Designing a minibinder against a DUF1330 domain-containing protein

The target is a DUF1330 domain-containing protein from a Gammaproteobacteria bacterium.

Target sequence: MAAYLVGNLKVTNAEGFTEYRNLVGKTIADHGGEYIVADVKSVPMEGEPEHLSVVLKFPDMEALRGWYDSPEYQEILPLRTDNSEGIVTFAQD

Starting binder sequence: HQQQQQLSSEELIQKKLDEFEELLDKQEGLSPSNIMFPVSFFIWMAEEEMDEEEFEEFEEKAREALRRRLQ

All structures and binding outcomes here are computed predictions, not measurements.

What happens when the binder changes Ser33 to Tyr and Asn34 to Lys? In the starting design, our first reference, both sit in the second helix. Ser33 hydrogen-bonds to target Glu34, while Asn34 rests against that glutamate and hydrogen-bonds to the backbone of target Gly33 and Tyr35. The mutant comes out behind in the prediction. It has no reliable placement on the target, so its contacts are unknown, but longer side chains may be unable to reproduce those close polar contacts.

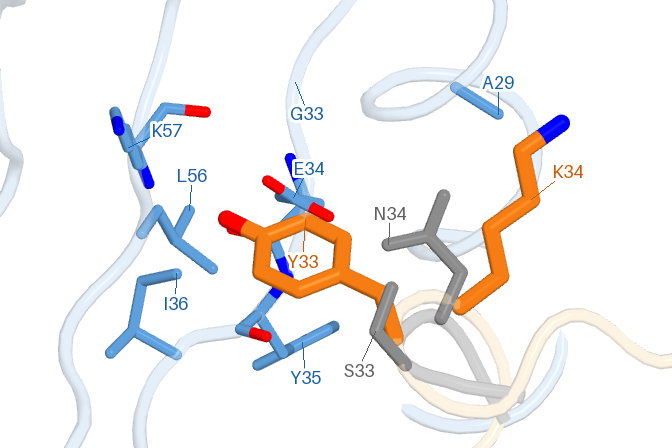
Ser33 to Tyr and Asn34 to Lys, overlaid on the reference pose, with old side chains gray, new ones orange and target residues, including Gly33, Glu34 and Tyr35, blue. Here and below, any dashes link polar atoms that lie close in one sampled model; the discussion ignores those that don't recur across predictions.

How does Ser33 to Tyr fare alongside Phe42 to Tyr? Binder Ser33 bonds to target Glu34, and Phe42, farther along the same helix, only grazes target Arg21. This pair falls behind the reference, and its position on the target is uncertain. Tyr33 is common to both mutants so far, which hints that a large ring fits poorly there.

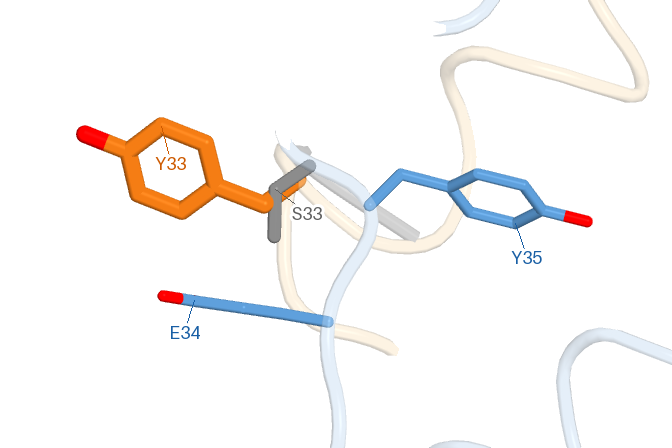
Ser33 to Tyr, beside target Glu34 and Tyr35.

What if the binder's second helix takes Phe37 to Leu and Phe41 to Tyr? Both original rings touch target Phe17 and Arg21. Phe37 also reaches target Tyr35, Ala38 and Leu52, and Phe41 reaches target Val11, Ala14 and Thr18. The prediction puts the mutant behind, without a dependable pose. Leucine may underfill one largely nonpolar site, or tyrosine's hydroxyl may crowd the other.

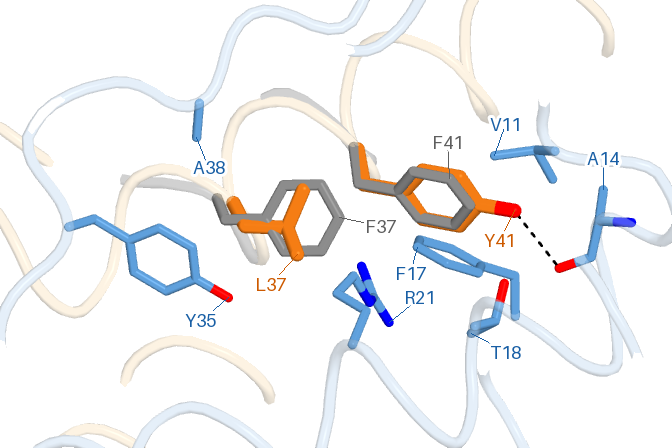
Phe37 to Leu and Phe41 to Tyr, with target Phe17, Arg21 and Tyr35.

Does it matter if Asn34 to Lys comes with Leu23 to Ala? Binder Asn34 bonds to the target backbone, while Leu23, in the first helix, brushes target Arg21 and Asn22. The mutant trails the reference and cannot be placed with confidence. Lysine is a plausible cause, since it lacks asparagine's compact amide, though it has not been tested alone.

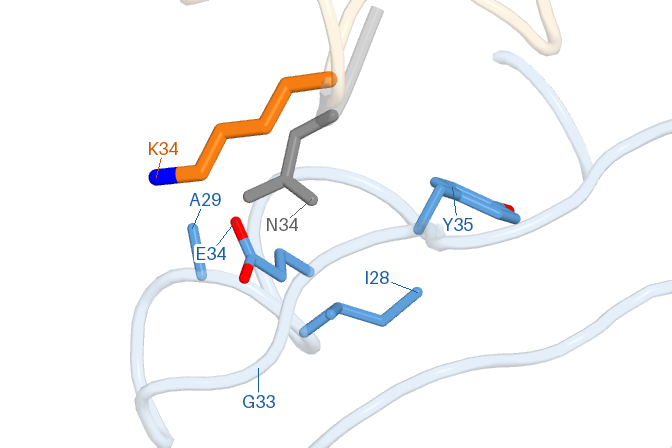
Asn34 to Lys, near target Gly33, Glu34 and Tyr35.

What comes of combining Ser33 to Tyr with Phe41 to Tyr? The binder's serine bonds to target Glu34, and its phenylalanine lies against target Val11, Ala14, Phe17, Thr18 and Arg21. The combination comes out behind, so the starting design remains the reference. No clear pose emerges, but extra bulk at either position may be unwelcome.

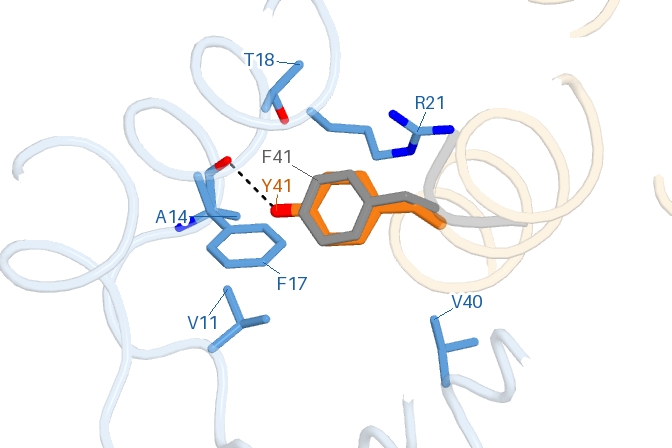
Phe41 to Tyr, among target Val11, Ala14, Phe17, Thr18 and Arg21.

How do the same binder positions respond to Ser33 to Ala and Phe41 to Val? These changes remove the hydroxyl that bonds to target Glu34 and the ring that spans target Val11 to Arg21. The mutant comes out far ahead in the prediction and becomes the reference. Ala33 only skims target Glu34 and Tyr35, and Val41 keeps contact with target Phe17 and Arg21. The binder's first helix now engages target Asn22: Leu23 and Lys26 rest against it, and Gln27 hydrogen-bonds to its backbone. Smaller side chains may let the binder settle more favorably, although neither change can take the credit alone.

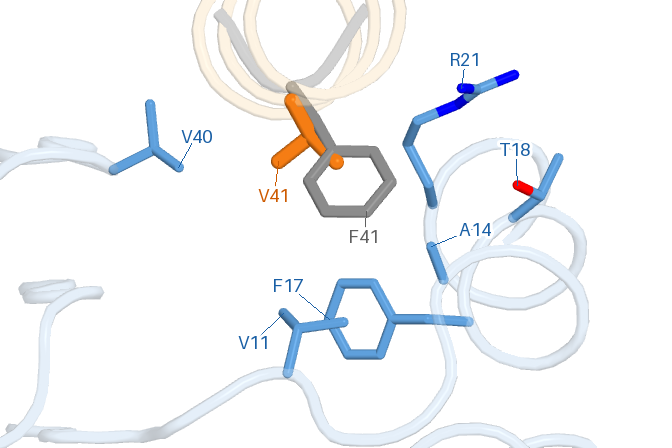
Phe41 to Val, with target Ala14, Phe17, Thr18 and Arg21.

What is the effect of Gln27 to Lys with Leu30 to Phe? Binder Gln27 makes the backbone bond to target Asn22, and Leu30, in the loop between the helices, leans on target Gly25 and Lys26. This mutant lands far behind, with no trustworthy pose. Lysine may lose the hydrogen bond, or the rigid ring may fit badly against the target helix.

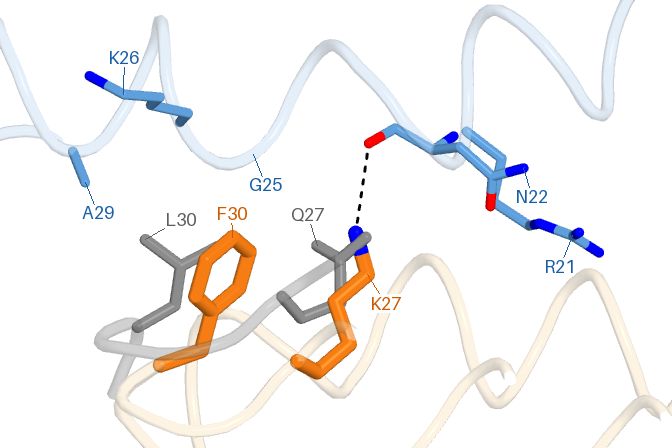
Gln27 to Lys and Leu30 to Phe, facing target Asn22, Gly25 and Lys26.

Where do Met36 to Leu and Phe42 to Glu leave the binder? In its second helix, Met36 contacts target Tyr35 and Ala38, and Phe42 now lies against target Arg21. The prediction leaves it far behind. Glu42 forms a salt bridge with that arginine, but Leu36 makes no lasting contact. Binder Leu23 shifts from target Asn22 to Arg21, binder Lys26 leaves Asn22, and binder Leu30 loses target Lys26. The new charge pair apparently cannot offset the lost packing.

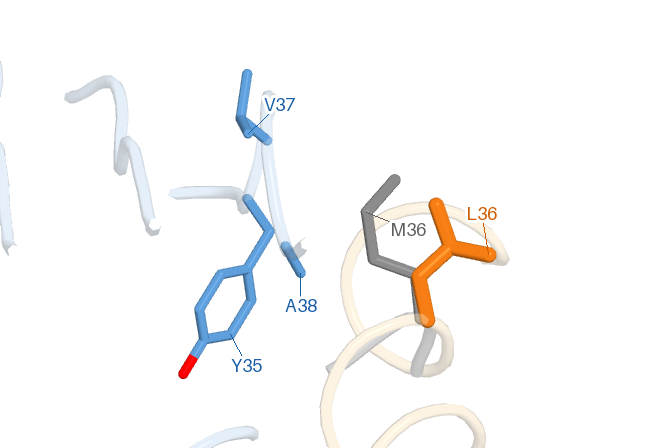
Met36 to Leu, beside target Tyr35, Val37 and Ala38.

What about Leu23 to Met together with Met45 to Glu? Binder Leu23 touches target Asn22, and Met45, in the second helix, covers target Ala14 and Phe17. The mutant comes out behind. Glu45 keeps target Ala14 and hydrogen-bonds to Thr18 but gives up Phe17. Met23 only brushes target Arg21 and Asn22, and binder Lys26 loses its contact with the latter. Placing a charge beside a nonpolar patch may cost more than the hydrogen bond returns.

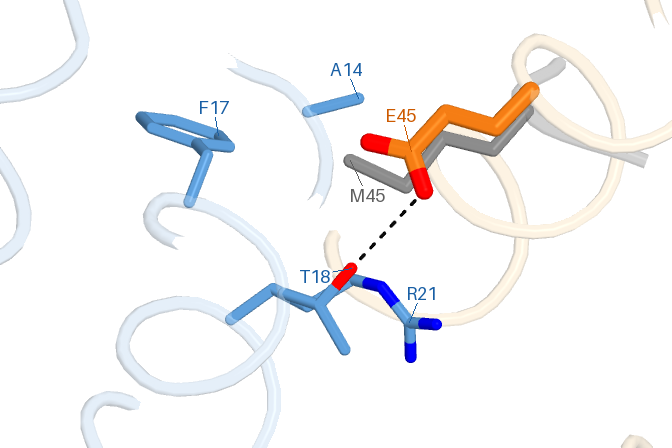
Met45 to Glu, with target Ala14, Phe17 and Thr18.

How does the binder take Asn34 to Gln and Phe42 to Arg? Its Asn34 bonds to the backbone of target Gly33 and Tyr35, and its Phe42 meets target Arg21. The result is far behind the reference, and the bound arrangement is unresolved. Glutamine's extra carbon could misplace the amide, and the new arginine could repel the target's.

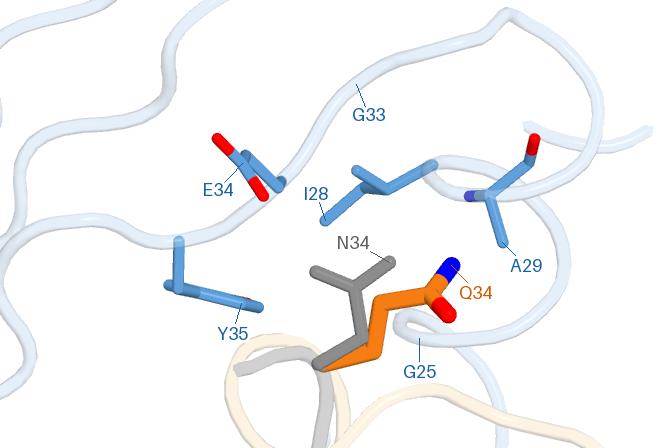
Asn34 to Gln, overlaid on the reference pose near target Gly33, Glu34 and Tyr35.

What follows from Met36 to Tyr and Val41 to Ser? Binder Met36 sits against target Tyr35 and Ala38, and Val41 against target Phe17 and Arg21. The mutant drops far behind in the prediction, with no reliable structure to inspect. Serine may be too small and polar to cover target Phe17, while tyrosine may be too rigid to replace methionine.

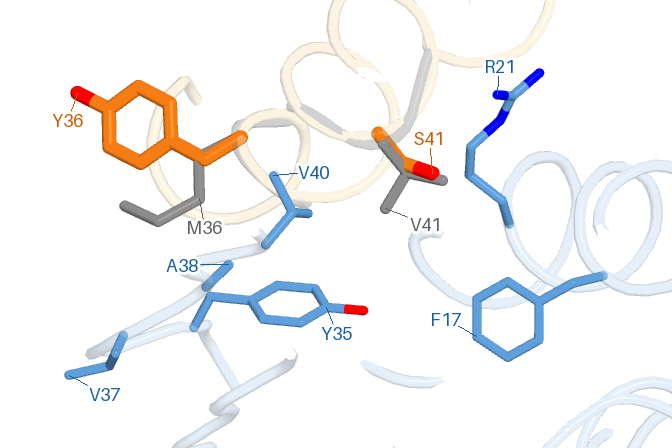
Met36 to Tyr and Val41 to Ser, with target Phe17, Arg21, Tyr35 and Ala38.

What do Lys26 to Ser and Glu47 to Tyr do? Binder Lys26 touches target Asn22, and Glu47, in the second helix, forms a salt bridge with target Lys41. The mutant comes out about level, and the reference is kept. Neither new residue holds a steady contact, suggesting that the old contacts add little, as is common for those exposed to water.

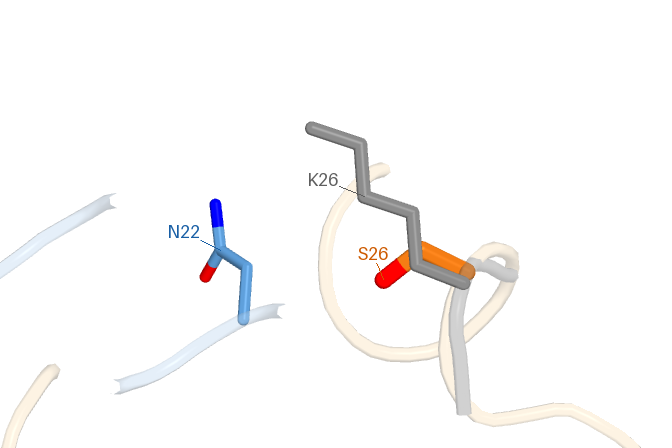
Lys26 to Ser, near target Asn22.

How does Leu23 to Met fare when paired with Ser40 to Ala? Binder Leu23 rests on target Asn22, while Ser40, in the second helix, lightly touches target Ala38 and Val40. This mutant comes out ahead, and both changes enter the reference. Met23 grazes target Arg21 and Asn22, Ala40 keeps the serine's light contacts, and binder Ala33 now sits against target Glu34. These contacts do not readily explain the gain, though alanine's preference for helices may contribute.

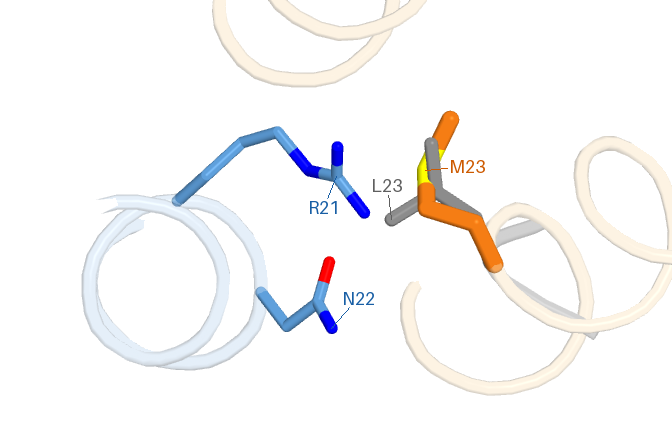
Leu23 to Met, beside target Arg21 and Asn22.

What happens with Leu30 to His and Phe37 to Ile? Binder Leu30 contacts target Gly25 and Lys26, and Phe37 is now surrounded by target Phe17, Tyr20, Arg21, Val24, Tyr35, Ala38, Leu52 and Val54. The prediction places the mutant far behind and gives no convincing pose. Isoleucine probably cannot fill this pocket as the ring does, although histidine may share the blame.

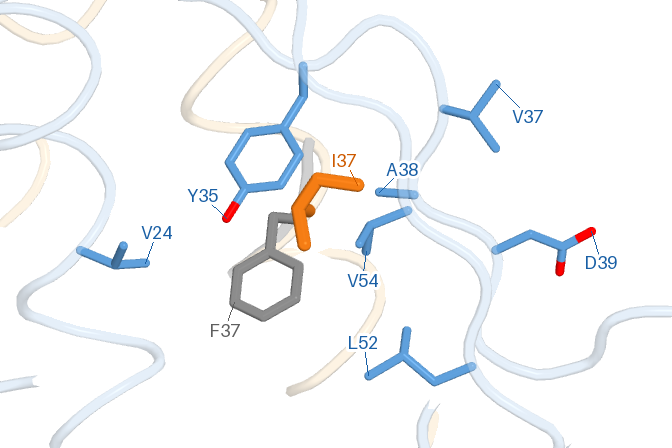
Phe37 to Ile, overlaid on the reference pose among target Val24, Tyr35, Ala38, Leu52 and Val54.

Where does a mutant with Lys26 to Ala and Asn34 to Val stand? Binder Lys26 by now scarcely reaches target Asn22, while Asn34 still touches target Glu34 and bonds to the backbone on either side. It finishes roughly even with the reference, and neither change is kept. Ala26 has no stable contact, Val34 rests on target Gly25, and binder Ala33 gains a backbone-to-backbone hydrogen bond with target Tyr35. A compact residue at position 34 may allow compensating contacts that the longer lysine and glutamine do not.

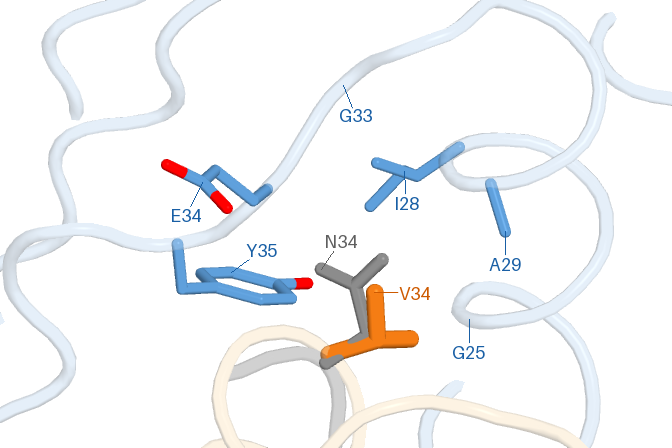
Asn34 to Val, with target Gly25, Gly33, Glu34 and Tyr35.

What if Phe37 to Ile is accompanied by Leu30 to Glu? The binder's ring occupies the pocket lined by target Phe17, Val24 and Leu52, and its leucine lies over target Gly25 and Lys26. The mutant comes out far behind, its placement uncertain. Every mutant lacking Phe37 has lost ground, which points to the ring's importance, though each carries a second change.

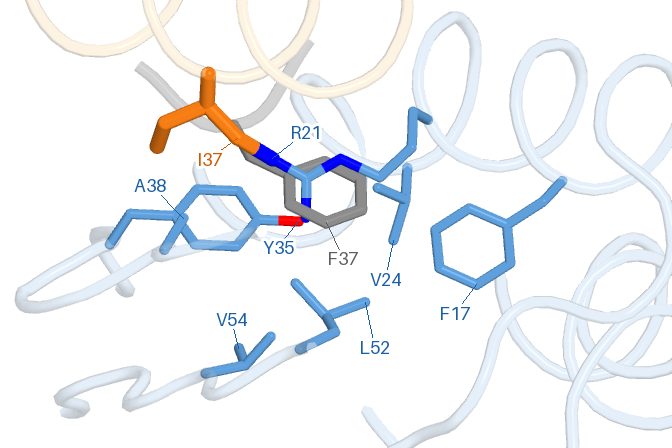
Phe37 to Ile, among target Phe17, Val24, Tyr35 and Leu52.

How do Gln27 to Asn and Met36 to Gln compare with the reference? Binder Gln27 bonds to the backbone of target Asn22, and Met36 lies against target Tyr35 and Ala38. The mutant moves ahead in the prediction and becomes the reference. Asn27 preserves the bond, while Gln36 keeps methionine's contacts and adds a hydrogen bond to the backbone of target Tyr35. Binder Leu30 loses target Lys26, and binder Asn34 no longer presses on target Glu34. Glutamine may suit this strand by combining methionine's unbranched reach with a polar tip, but Asn27 could also contribute.

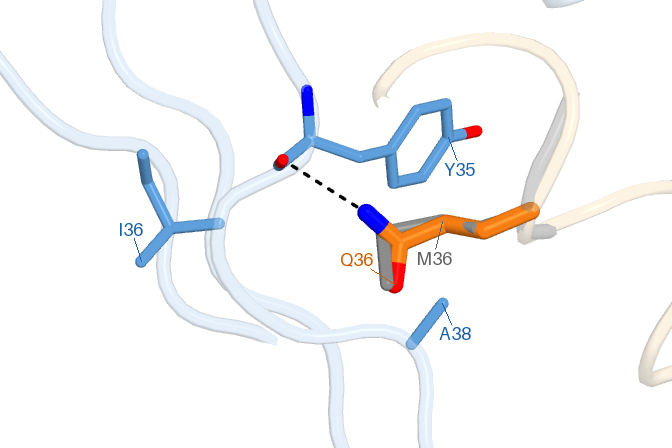
Met36 to Gln, beside target Tyr35, Ile36 and Ala38.

This mutant is the best design overall, far ahead of the start in predicted binding and with a confidently modelled interface. It carries Leu23 to Met, Gln27 to Asn, Ser33 to Ala, Met36 to Gln, Ser40 to Ala and Phe41 to Val.

Final binder sequence: HQQQQQLSSEELIQKKLDEFEEMLDKNEGLSPANIQFPVAVFIWMAEEEMDEEEFEEFEEKAREALRRRLQ

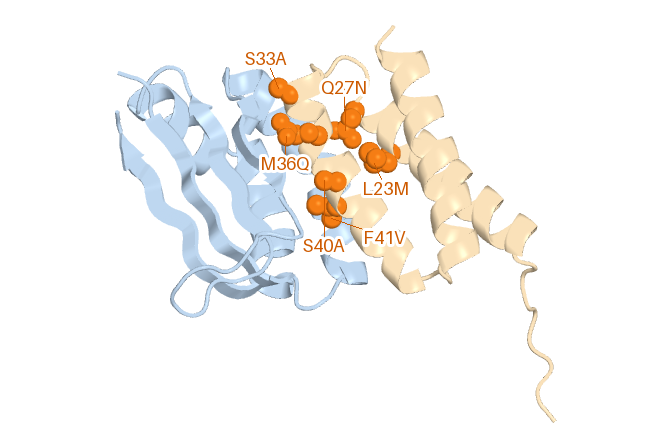
The final complex, with the target pale blue, the binder pale orange and side chains that differ from the start as orange spheres.

The predictions favor a binder whose second helix sets Phe37 in the pocket around target Phe17, Val24, Tyr35 and Leu52, supported by nonpolar Val41 and Met45 over target Phe17. Binder Pro38 and Phe42 meet target Arg21, and Trp44 covers target Val11, Val40, Lys41 and His51, although the proline and tryptophan are never varied. Beside the target strand at Tyr35, the favored binder residues are a small Ala33, a compact residue such as Asn34, and a flexible Gln36 that bonds to the backbone. Against the target helix, they are an amide at position 27 and leucine at 30. The salt bridge from binder Glu47 appears dispensable.

Because the changes come in pairs, the cautions are inferences. The predictions argue against large rings at binder positions 30, 33, 36 and 41, long side chains at 34, smaller aliphatic residues at 37, leucine at 36, serine at 41, and charges at 27, 30, 42 or 45.